Mutating a minibinder against 3-dehydroquinate dehydratase

The target is 3-dehydroquinate dehydratase: MSAKAKILLVNGPNLNLLGRREPGHYGHHTLDSIVQNMKNTANSADVELEHIQSNAEHELIDAIHSTDANFIIINPAAFTHTSVAIRDAILGVAIPFIEVHLSNVHAREPFRHHSYFSDKAVGVICGLGADGYQFALKSAINRLQGPSA

The starting binder is: EVVLDFSDDESEILFSALEALAKQLPDDQKFIVIADVAPIEDEEDGLVELEEPKASESGDVTTYELTLDVYFYDEDFNFTESVVLPGIILEQQ

Predicted structure:
């Protein structure tokens, strides 16, 4: 039988601060709790979830280059609007991905409307807070185990 | 900047709707889901208030309507269709 499917979760800068200052401002979930809940969901579907969060662009790029994951879920945070390098890293490894944002980025400043990821993503999920990660995960799992099997 | 924080009951309703949507997606179709806090005009026979959401006047509970705008694209990023999933009620006290 085939090996267990794997998903890489990539979180960009400052997301390590979720829930650590004023939970109401960033919601009541920490990043660690979000990731653990996602790992529980993935394990229940016999899918492995790996995670990296970094403020350093090159660490995210290197993780993407070295991954053996079948699917990527990425919240690029501030790199959404600036990082051709991360965009090119994902396209270079040719792994399908879903882009996630906690807030509705389209309701914020005009410069936040442009994403270096959205035009190549399988999907984009904005404005669902922590639930956006779970929806991205369930969508990724469904695509990995979908009707083509 | 506002990040929505759903109750367990709201999350269950939301996941049910999103799971149904995710299972309908073809392998070759891309999607964009945007959550927006806005009135739903077409479901109210045109009686939806055209102002931005305000605190409910029914006491100490603030009520908002969440809509999910879903856009579908083909593999070349050409728009194909869109769907609005209305009717998720959020309460804030």
């Amino acid at each position: 039988m085939s090996a267990k499917a794997k998903i890489l979760l990539v979180n960009g800068p400052n997301l390590n601060l979720l829930g650590r200052r004023e939970p109401g401002h960033y919601g009541h979930h920490t990043l660690d709790s979000i990731v653990q809940n996602m790992k529980n969901t993935a394990n229940s579907a016999d899918v492995e979830l790996e995670h990296i969060q970094s403020n350093a662009e090159h660490e995210l790029i290197d993780a993407i280059h070295s991954t053996d994951a079948n699917f990527i879920i990425i919240n690029p945070a501030a790199f959404t609007h600036t990082s051709v390098a991360i965009r090119d890293a994902i396209l270079g490894v040719a792994i399908p991905f879903i882009e996630v944002h906690l807030s509705n980025v389209h309701a914020r400043e005009p410069f936040r409307h442009h994403s270096y990821f959205s035009d190549k993503a399988v999907g984009v999920i904005c404005g669902l807070g922590a639930d956006g990660y779970q929806f991205a995960l369930k969508s990724a799992i469904n695509r990995l185990q979908g009707p083509s099997a | 900047e506002v990040v929505l924080d759903f109750s367990d009951d709201e999350s269950e309703i939301l996941f049910s709707a999103l799971e149904a949507l995710a299972k309908q997606l073809p392998d070759d179709q891309k999607f964009i889901v945007i959550a927006d806090v806005a009135p739903i005009e077409d479901e109210e026979d045109g009686l939806v208030e055209l102002e931005e959401p305000k605190a409910s006047e029914s006491g100490d509970v603030t009520t908002y309507e969440l809509t999910l705008d879903v856009y579908f694209y083909d593999e070349d990023f050409n728009f194909t269709e869109s769907v609005v999933l209305p009717g998720i009620i959020l309460e804030q006290q």

All structures and binding effects here are computed and would need confirming by experiment.

Does the binder mutation F77E weaken binding?

Prediction: Yes, it does, and the starting design stays. F77 lies in a binder loop, its ring resting against target S118 and D119. With glutamate there, the complex cannot be modelled reliably. Losing the ring's broad surface and putting a negative charge beside an aspartate could both contribute.

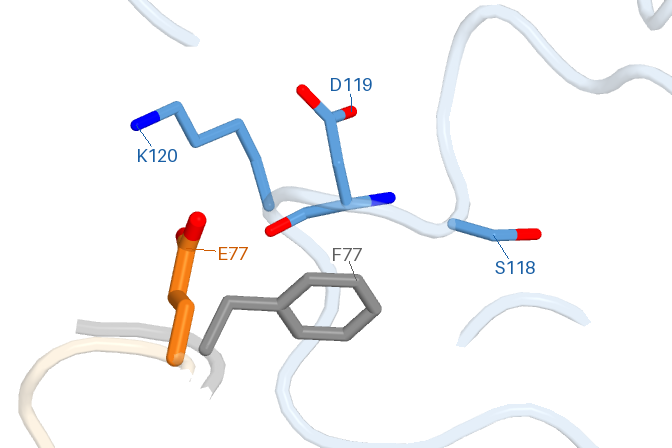
F77E beside target S118, D119 and K120, with the old side chain gray, the new one orange and target residues blue. The close-ups each come from a single predicted structure, whose polar contacts are dashed; some don't hold up in repeat predictions, and the text doesn't count them.

So if I introduce Q29N/F77N, does binding go down?

Prediction: Yes, it drops, and neither mutation is kept. Loop residue Q29 uses its backbone to hydrogen-bond with target R143, but this variant's placement is too uncertain to say whether that bond survives. Asparagine at 77 is uncharged, so loss of the ring may be what the two replacements have in common, although Q29N could share the blame.

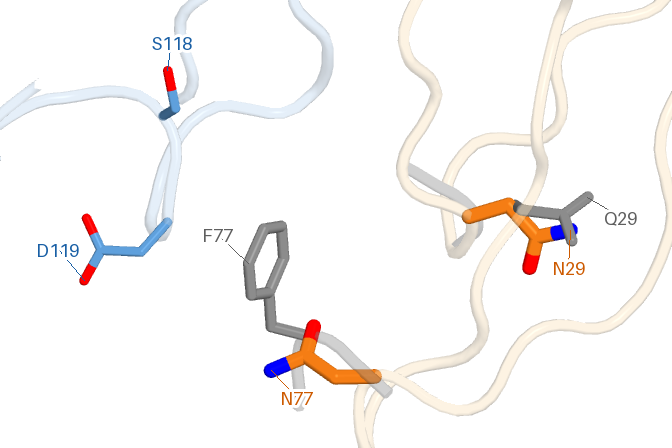
F77N and Q29N, with target S118 and D119.

Is the K30R variant a poorer binder of the target than the best design so far?

Prediction: No, it is a much better binder, and K30R is carried forward. In the loop before the binder's first strand, lysine simply leans on target V122. Arginine hydrogen-bonds to the backbone of target S118, D119 and A121. The charge is unchanged, so the gain probably comes from the guanidinium group, which can donate to several carbonyls at once. Elsewhere, binder V3 gains a backbone hydrogen bond with target H25 and contact with Y26 and G27.

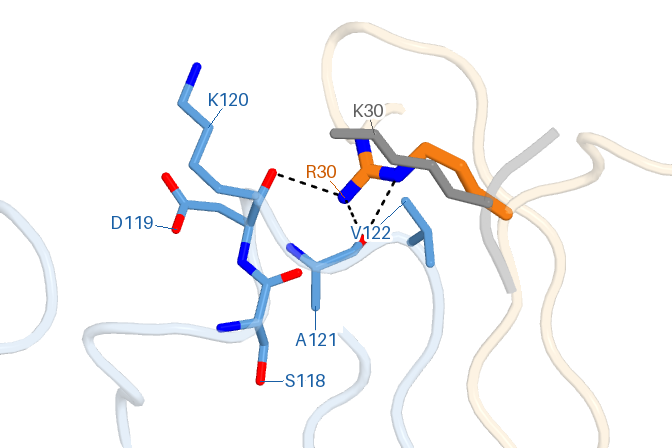
K30R with target S118, D119, K120, A121 and V122.

What's the binding outcome of S11R/A35G?

Prediction: A large reduction, so the K30R design stays. In the binder's first helix, R11 replaces serine's hydrogen bond to target D131 with a salt bridge. In the first strand, G35 keeps the backbone pairing with target C126 but loses alanine's backbone bond to N104 and its contact with G127 and L128. Binder E1 also lets go of target S103, and V3 loses its bond to H25. The salt bridge and some new packing elsewhere apparently fail to compensate, though this variant cannot separate the two mutations.

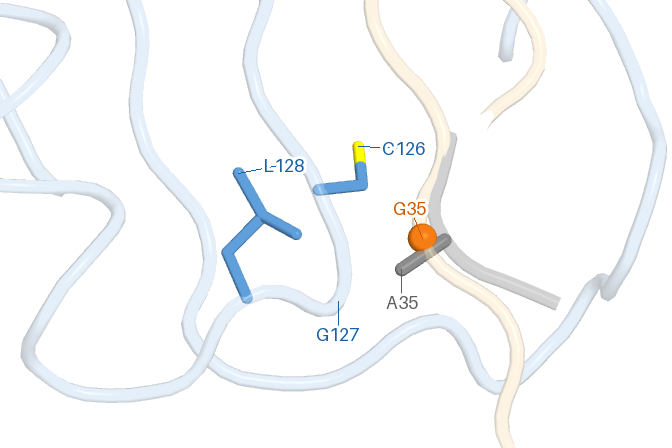
A35G with target C126, G127 and L128.

Is V2K/A22M/D27P/V33I harmful or helpful to the complex with the target?

Prediction: Helpful, and all four join K30R in the best design so far. Helix residue A22 has no consistent contact, whereas methionine reaches target F135. In the first strand, I33 keeps valine's backbone bonds to target V124 and C126 and adds side-chain contact with I125 and F135. Loop positions 2 and 27 only graze the target before and after, and binder E1 loses target S103. Fuller hydrophobic packing around F135 is the likeliest explanation, but no mutation is tested alone.

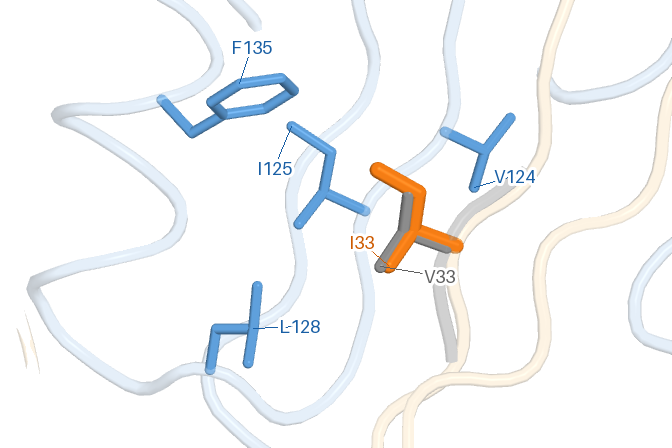
V33I with target V124, I125, L128 and F135.

Does F6D/S11E/F15L/F31Q weaken binding?

Prediction: Yes, severely, and the variant is discarded. No dependable binding arrangement emerges. Before the change, binder F6 lies against target L128 and D131, S11 bonds to D131, and F15 meets D131, Q134 and K138. Strand residue F31 pairs with the target backbone while its ring covers G123, I125 and F135. Removing three aromatic rings and placing two acids near D131 plausibly costs packing and adds repulsion, in unknown proportions.

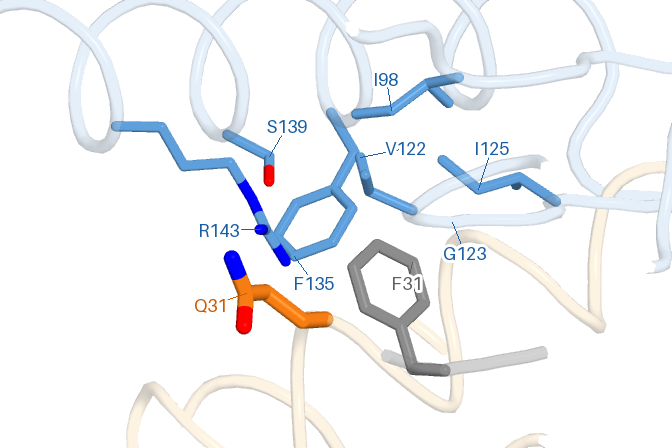
F31Q, with the variant laid onto the earlier design's pose, among target I98, V122, G123, I125, F135, S139 and R143.

So if I introduce K2Q/I34W, does binding go down?

Prediction: Yes, it drops, and both are left behind. Position 2 stays at the fringe of the interface. Strand residue I34 only brushes target N104 and C126, while tryptophan lies against H106, A107, P110 and C126. Binder D5 gains a hydrogen bond to target H29, and V3 loses contact with G27. The contacts do not explain the decline, but they show that touching more of the target need not improve a design.

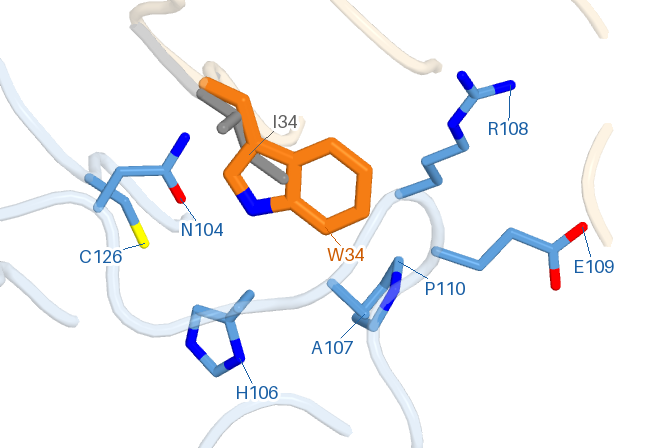
I34W with target N104, H106, A107, R108, E109, P110 and C126.

Is the F15L/A35Y variant a poorer binder of the target than the best design so far?

Prediction: Yes, a much poorer binder, and it is set aside. Leucine at helix position 15 touches target F135 instead of D131, Q134 and K138. Y35 keeps the backbone bond to target N104 and lies against N104 and G127, but loses L128 and the backbone pairing with C126. Binder V3 and F6 also lose contacts, while E1 and Y71 gain some. Tyrosine may be too bulky to let the strand end lie close, though F15L could contribute.

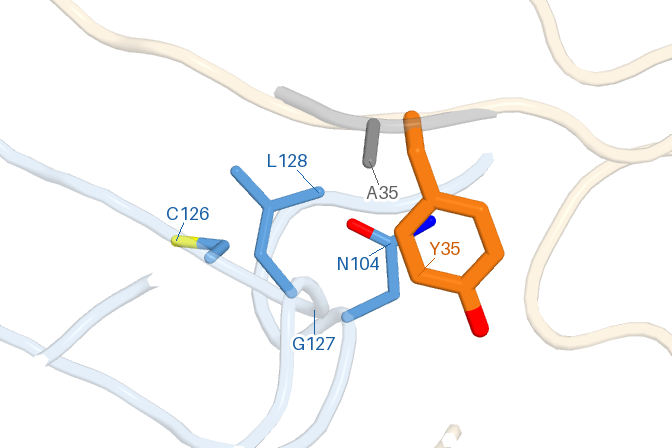
A35Y with target N104, C126, G127 and L128.

What's the binding outcome of L4Q/Q29D?

Prediction: A large reduction, so neither is adopted. Loop position 4 only skims target G127 to A130 with either side chain, and D29 retains the backbone bond to target R143. The changes appear elsewhere: binder F31 loses target F135 and F77 loses S118, although R30 gains a bond to the K120 backbone. The mutations may act indirectly, by altering how the binder's loops sit.

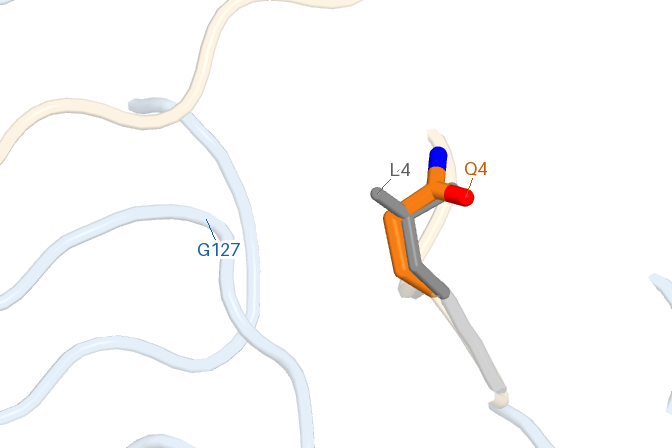
L4Q near target G127.

Is K2P harmful or helpful to the complex with the target?

Prediction: Neither; it is roughly neutral, and K2 stays. Lysine makes glancing contact with target G24, H25 and S103, while proline settles against H25. This position near the binder's N-terminus seems to depend little on lysine's charge or flexibility.

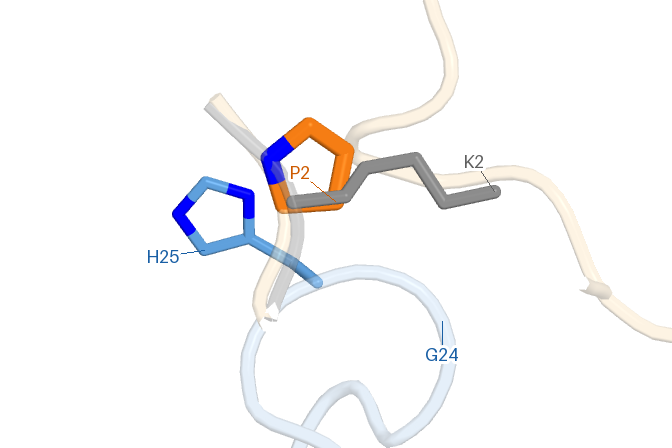
K2P with target G24 and H25.

Does I33Q weaken binding?

Prediction: Yes, sharply, so I33 is retained. Isoleucine pairs with target V124 and C126 through its backbone and fits against I125 and F135 through its side chain. With glutamine, the binder has no trustworthy modelled position on the target. Since valine and isoleucine both support the pairing, the likely problem is a polar amide in a hydrophobic site, perhaps along with losing a β-branched residue that favors strands.

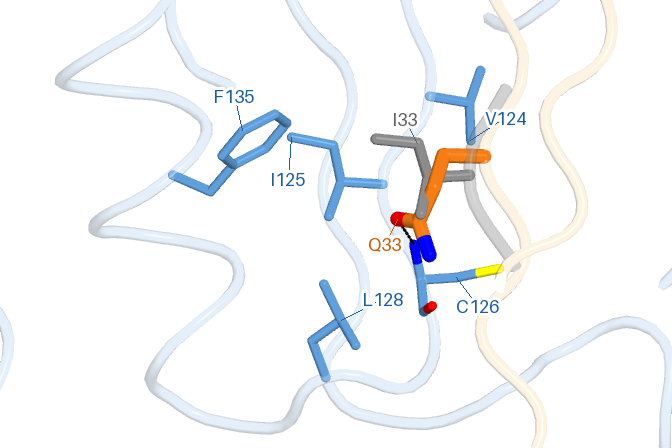
I33Q with target V124, I125, C126, L128 and F135.

So if I introduce D28Q, does binding go down?

Prediction: No, it holds steady, and D28 stays. This loop aspartate hardly reaches target R143, whereas the longer glutamine hydrogen-bonds to it. The new bond may merely replace bonds to water, or offset the lost attraction between opposite charges.

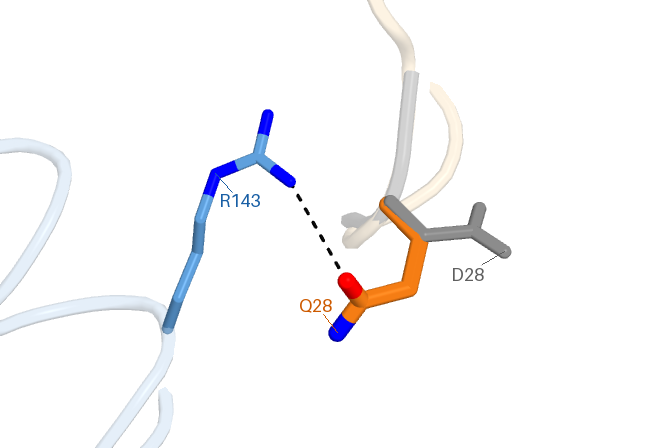
D28Q with target R143.

Is the K2V/F15L/L21I/D28G variant a poorer binder of the target than the best design so far?

Prediction: Yes, a poorer binder, and none of the four is kept. Loop positions 2 and 28 remain marginal, and helix position 21 makes no lasting contact with either side chain. L15 again trades target D131, Q134 and K138 for F135. That makes F15L the main suspect, since leucine cannot cover as much of the target helix as phenylalanine, but it always appears with other mutations.

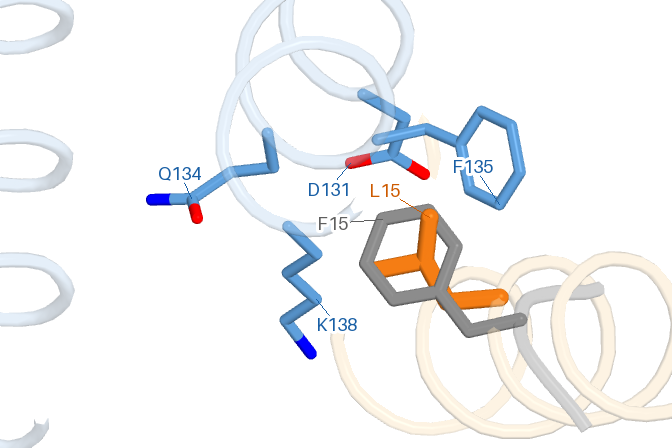
F15L with target D131, Q134, F135 and K138.

What's the binding outcome of Q29E?

Prediction: A reduction, so Q29 stays. Glutamate keeps the backbone bond to target R143 without forming a salt bridge. As in the variant containing Q29D, binder R30 gains a bond to the target K120 backbone and F77 loses S118. The repeated pattern suggests that an acid here shifts the neighboring contacts unfavorably, possibly because target D119 is also negative.

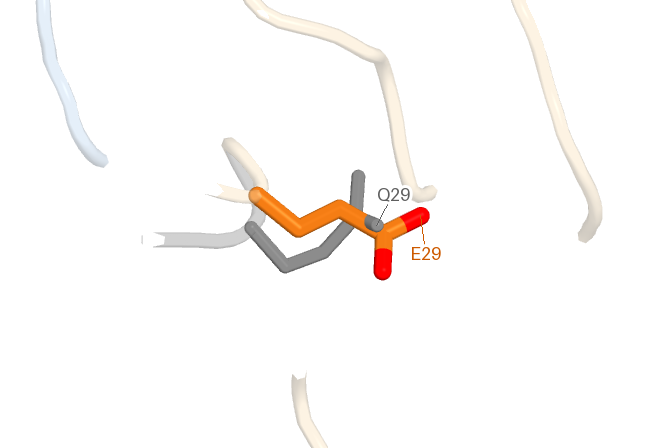
Q29E, with no target residue close enough to be drawn.

Is A35G/I40V harmful or helpful to the complex with the target?

Prediction: Helpful, and both are carried forward. G35 again keeps its pairing with target C126 and gives up N104, G127 and L128. Loop position 40 has no regular target contact before or after. Binder L66 now meets target L128, and D5 meets H28, so removing the methyl group may let other parts settle closer. Glycine is evidently acceptable here, which casts suspicion on S11R in the earlier pair, although the surrounding sequence differs and I40V may matter too.

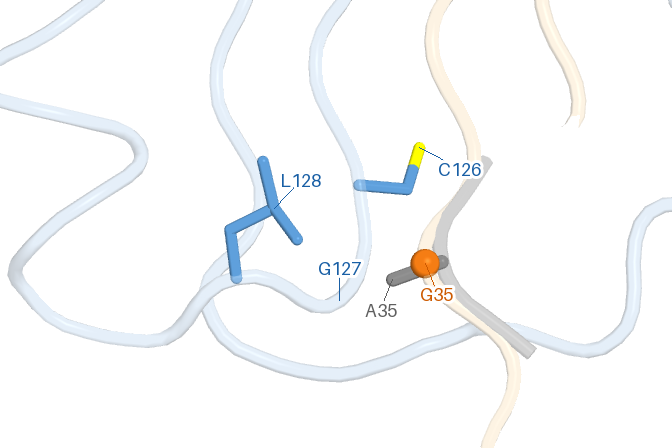
A35G with target C126, G127 and L128.

Does E75K weaken binding?

Prediction: Yes, it does, and E75 stays. Neither side chain at this loop position makes sustained contact with the target, so the contacts offer no explanation. The charge reversal might affect the binder's own loop or longer-range electrostatics.

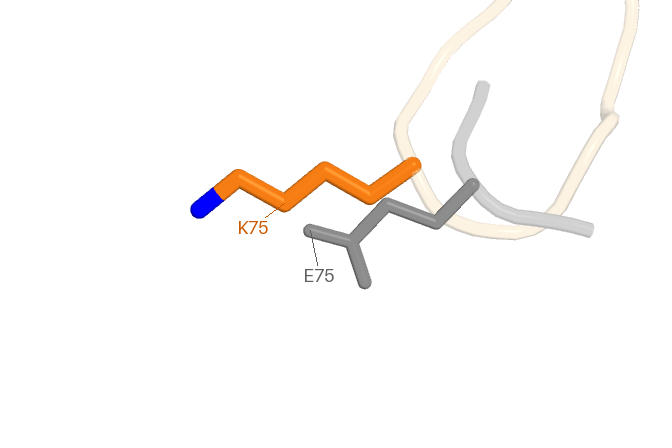
E75K, with no target residue near enough to show.

The best design overall carries V2K/A22M/D27P/K30R/V33I/A35G/I40V. It has a confidently modelled interface and is predicted to bind far better than the starting design.

Its sequence is: EKVLDFSDDESEILFSALEALMKQLPPDQRFIIIGDVAPVEDEEDGLVELEEPKASESGDVTTYELTLDVYFYDEDFNFTESVVLPGIILEQQ

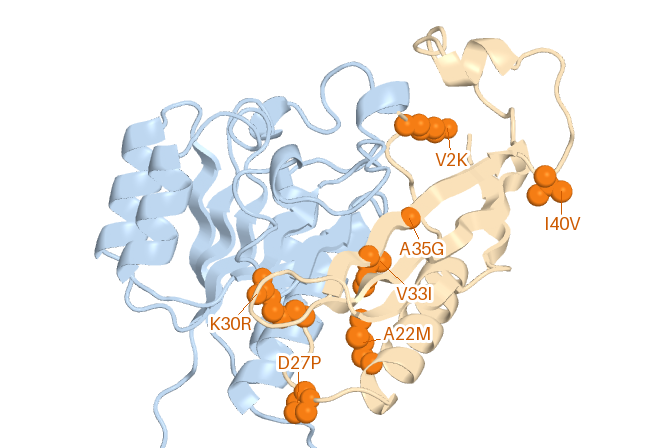
The whole final complex, with the target pale blue, the binder pale orange and side chains that differ from the start as orange spheres.

The predictions favor a binder strand that pairs with target V122, V124 and C126 through the backbone of positions 31, 33 and 35. That strand does best with phenylalanine at 31, a branched hydrophobic residue at 33 and a small residue at 35. Just before it, arginine at 30 bonds to the target backbone around D119 and A121, the clearest gain from a single mutation.

Around the strand, the favored design covers target I125, L128 and F135 with hydrophobic side chains, including binder F6, L14, F15, L18, M22, L66 and L68, several of which are never varied. Binder S11 bonds to target D131, V3 and D5 hold the target stretch from H25 to H28, and F77 supplies an aromatic ring beside S118 and D119.

The predictions disfavor polar replacements at 33 and 77, an acid at 29 and lysine at 75. Less certainly, because they come with other mutations, they argue against large rings at 34 and 35, charges at 11 and the loss of phenylalanine at 6, 15 or 31. Positions 2 and 28 tolerate some change, but an extra contact at either brings no predicted gain.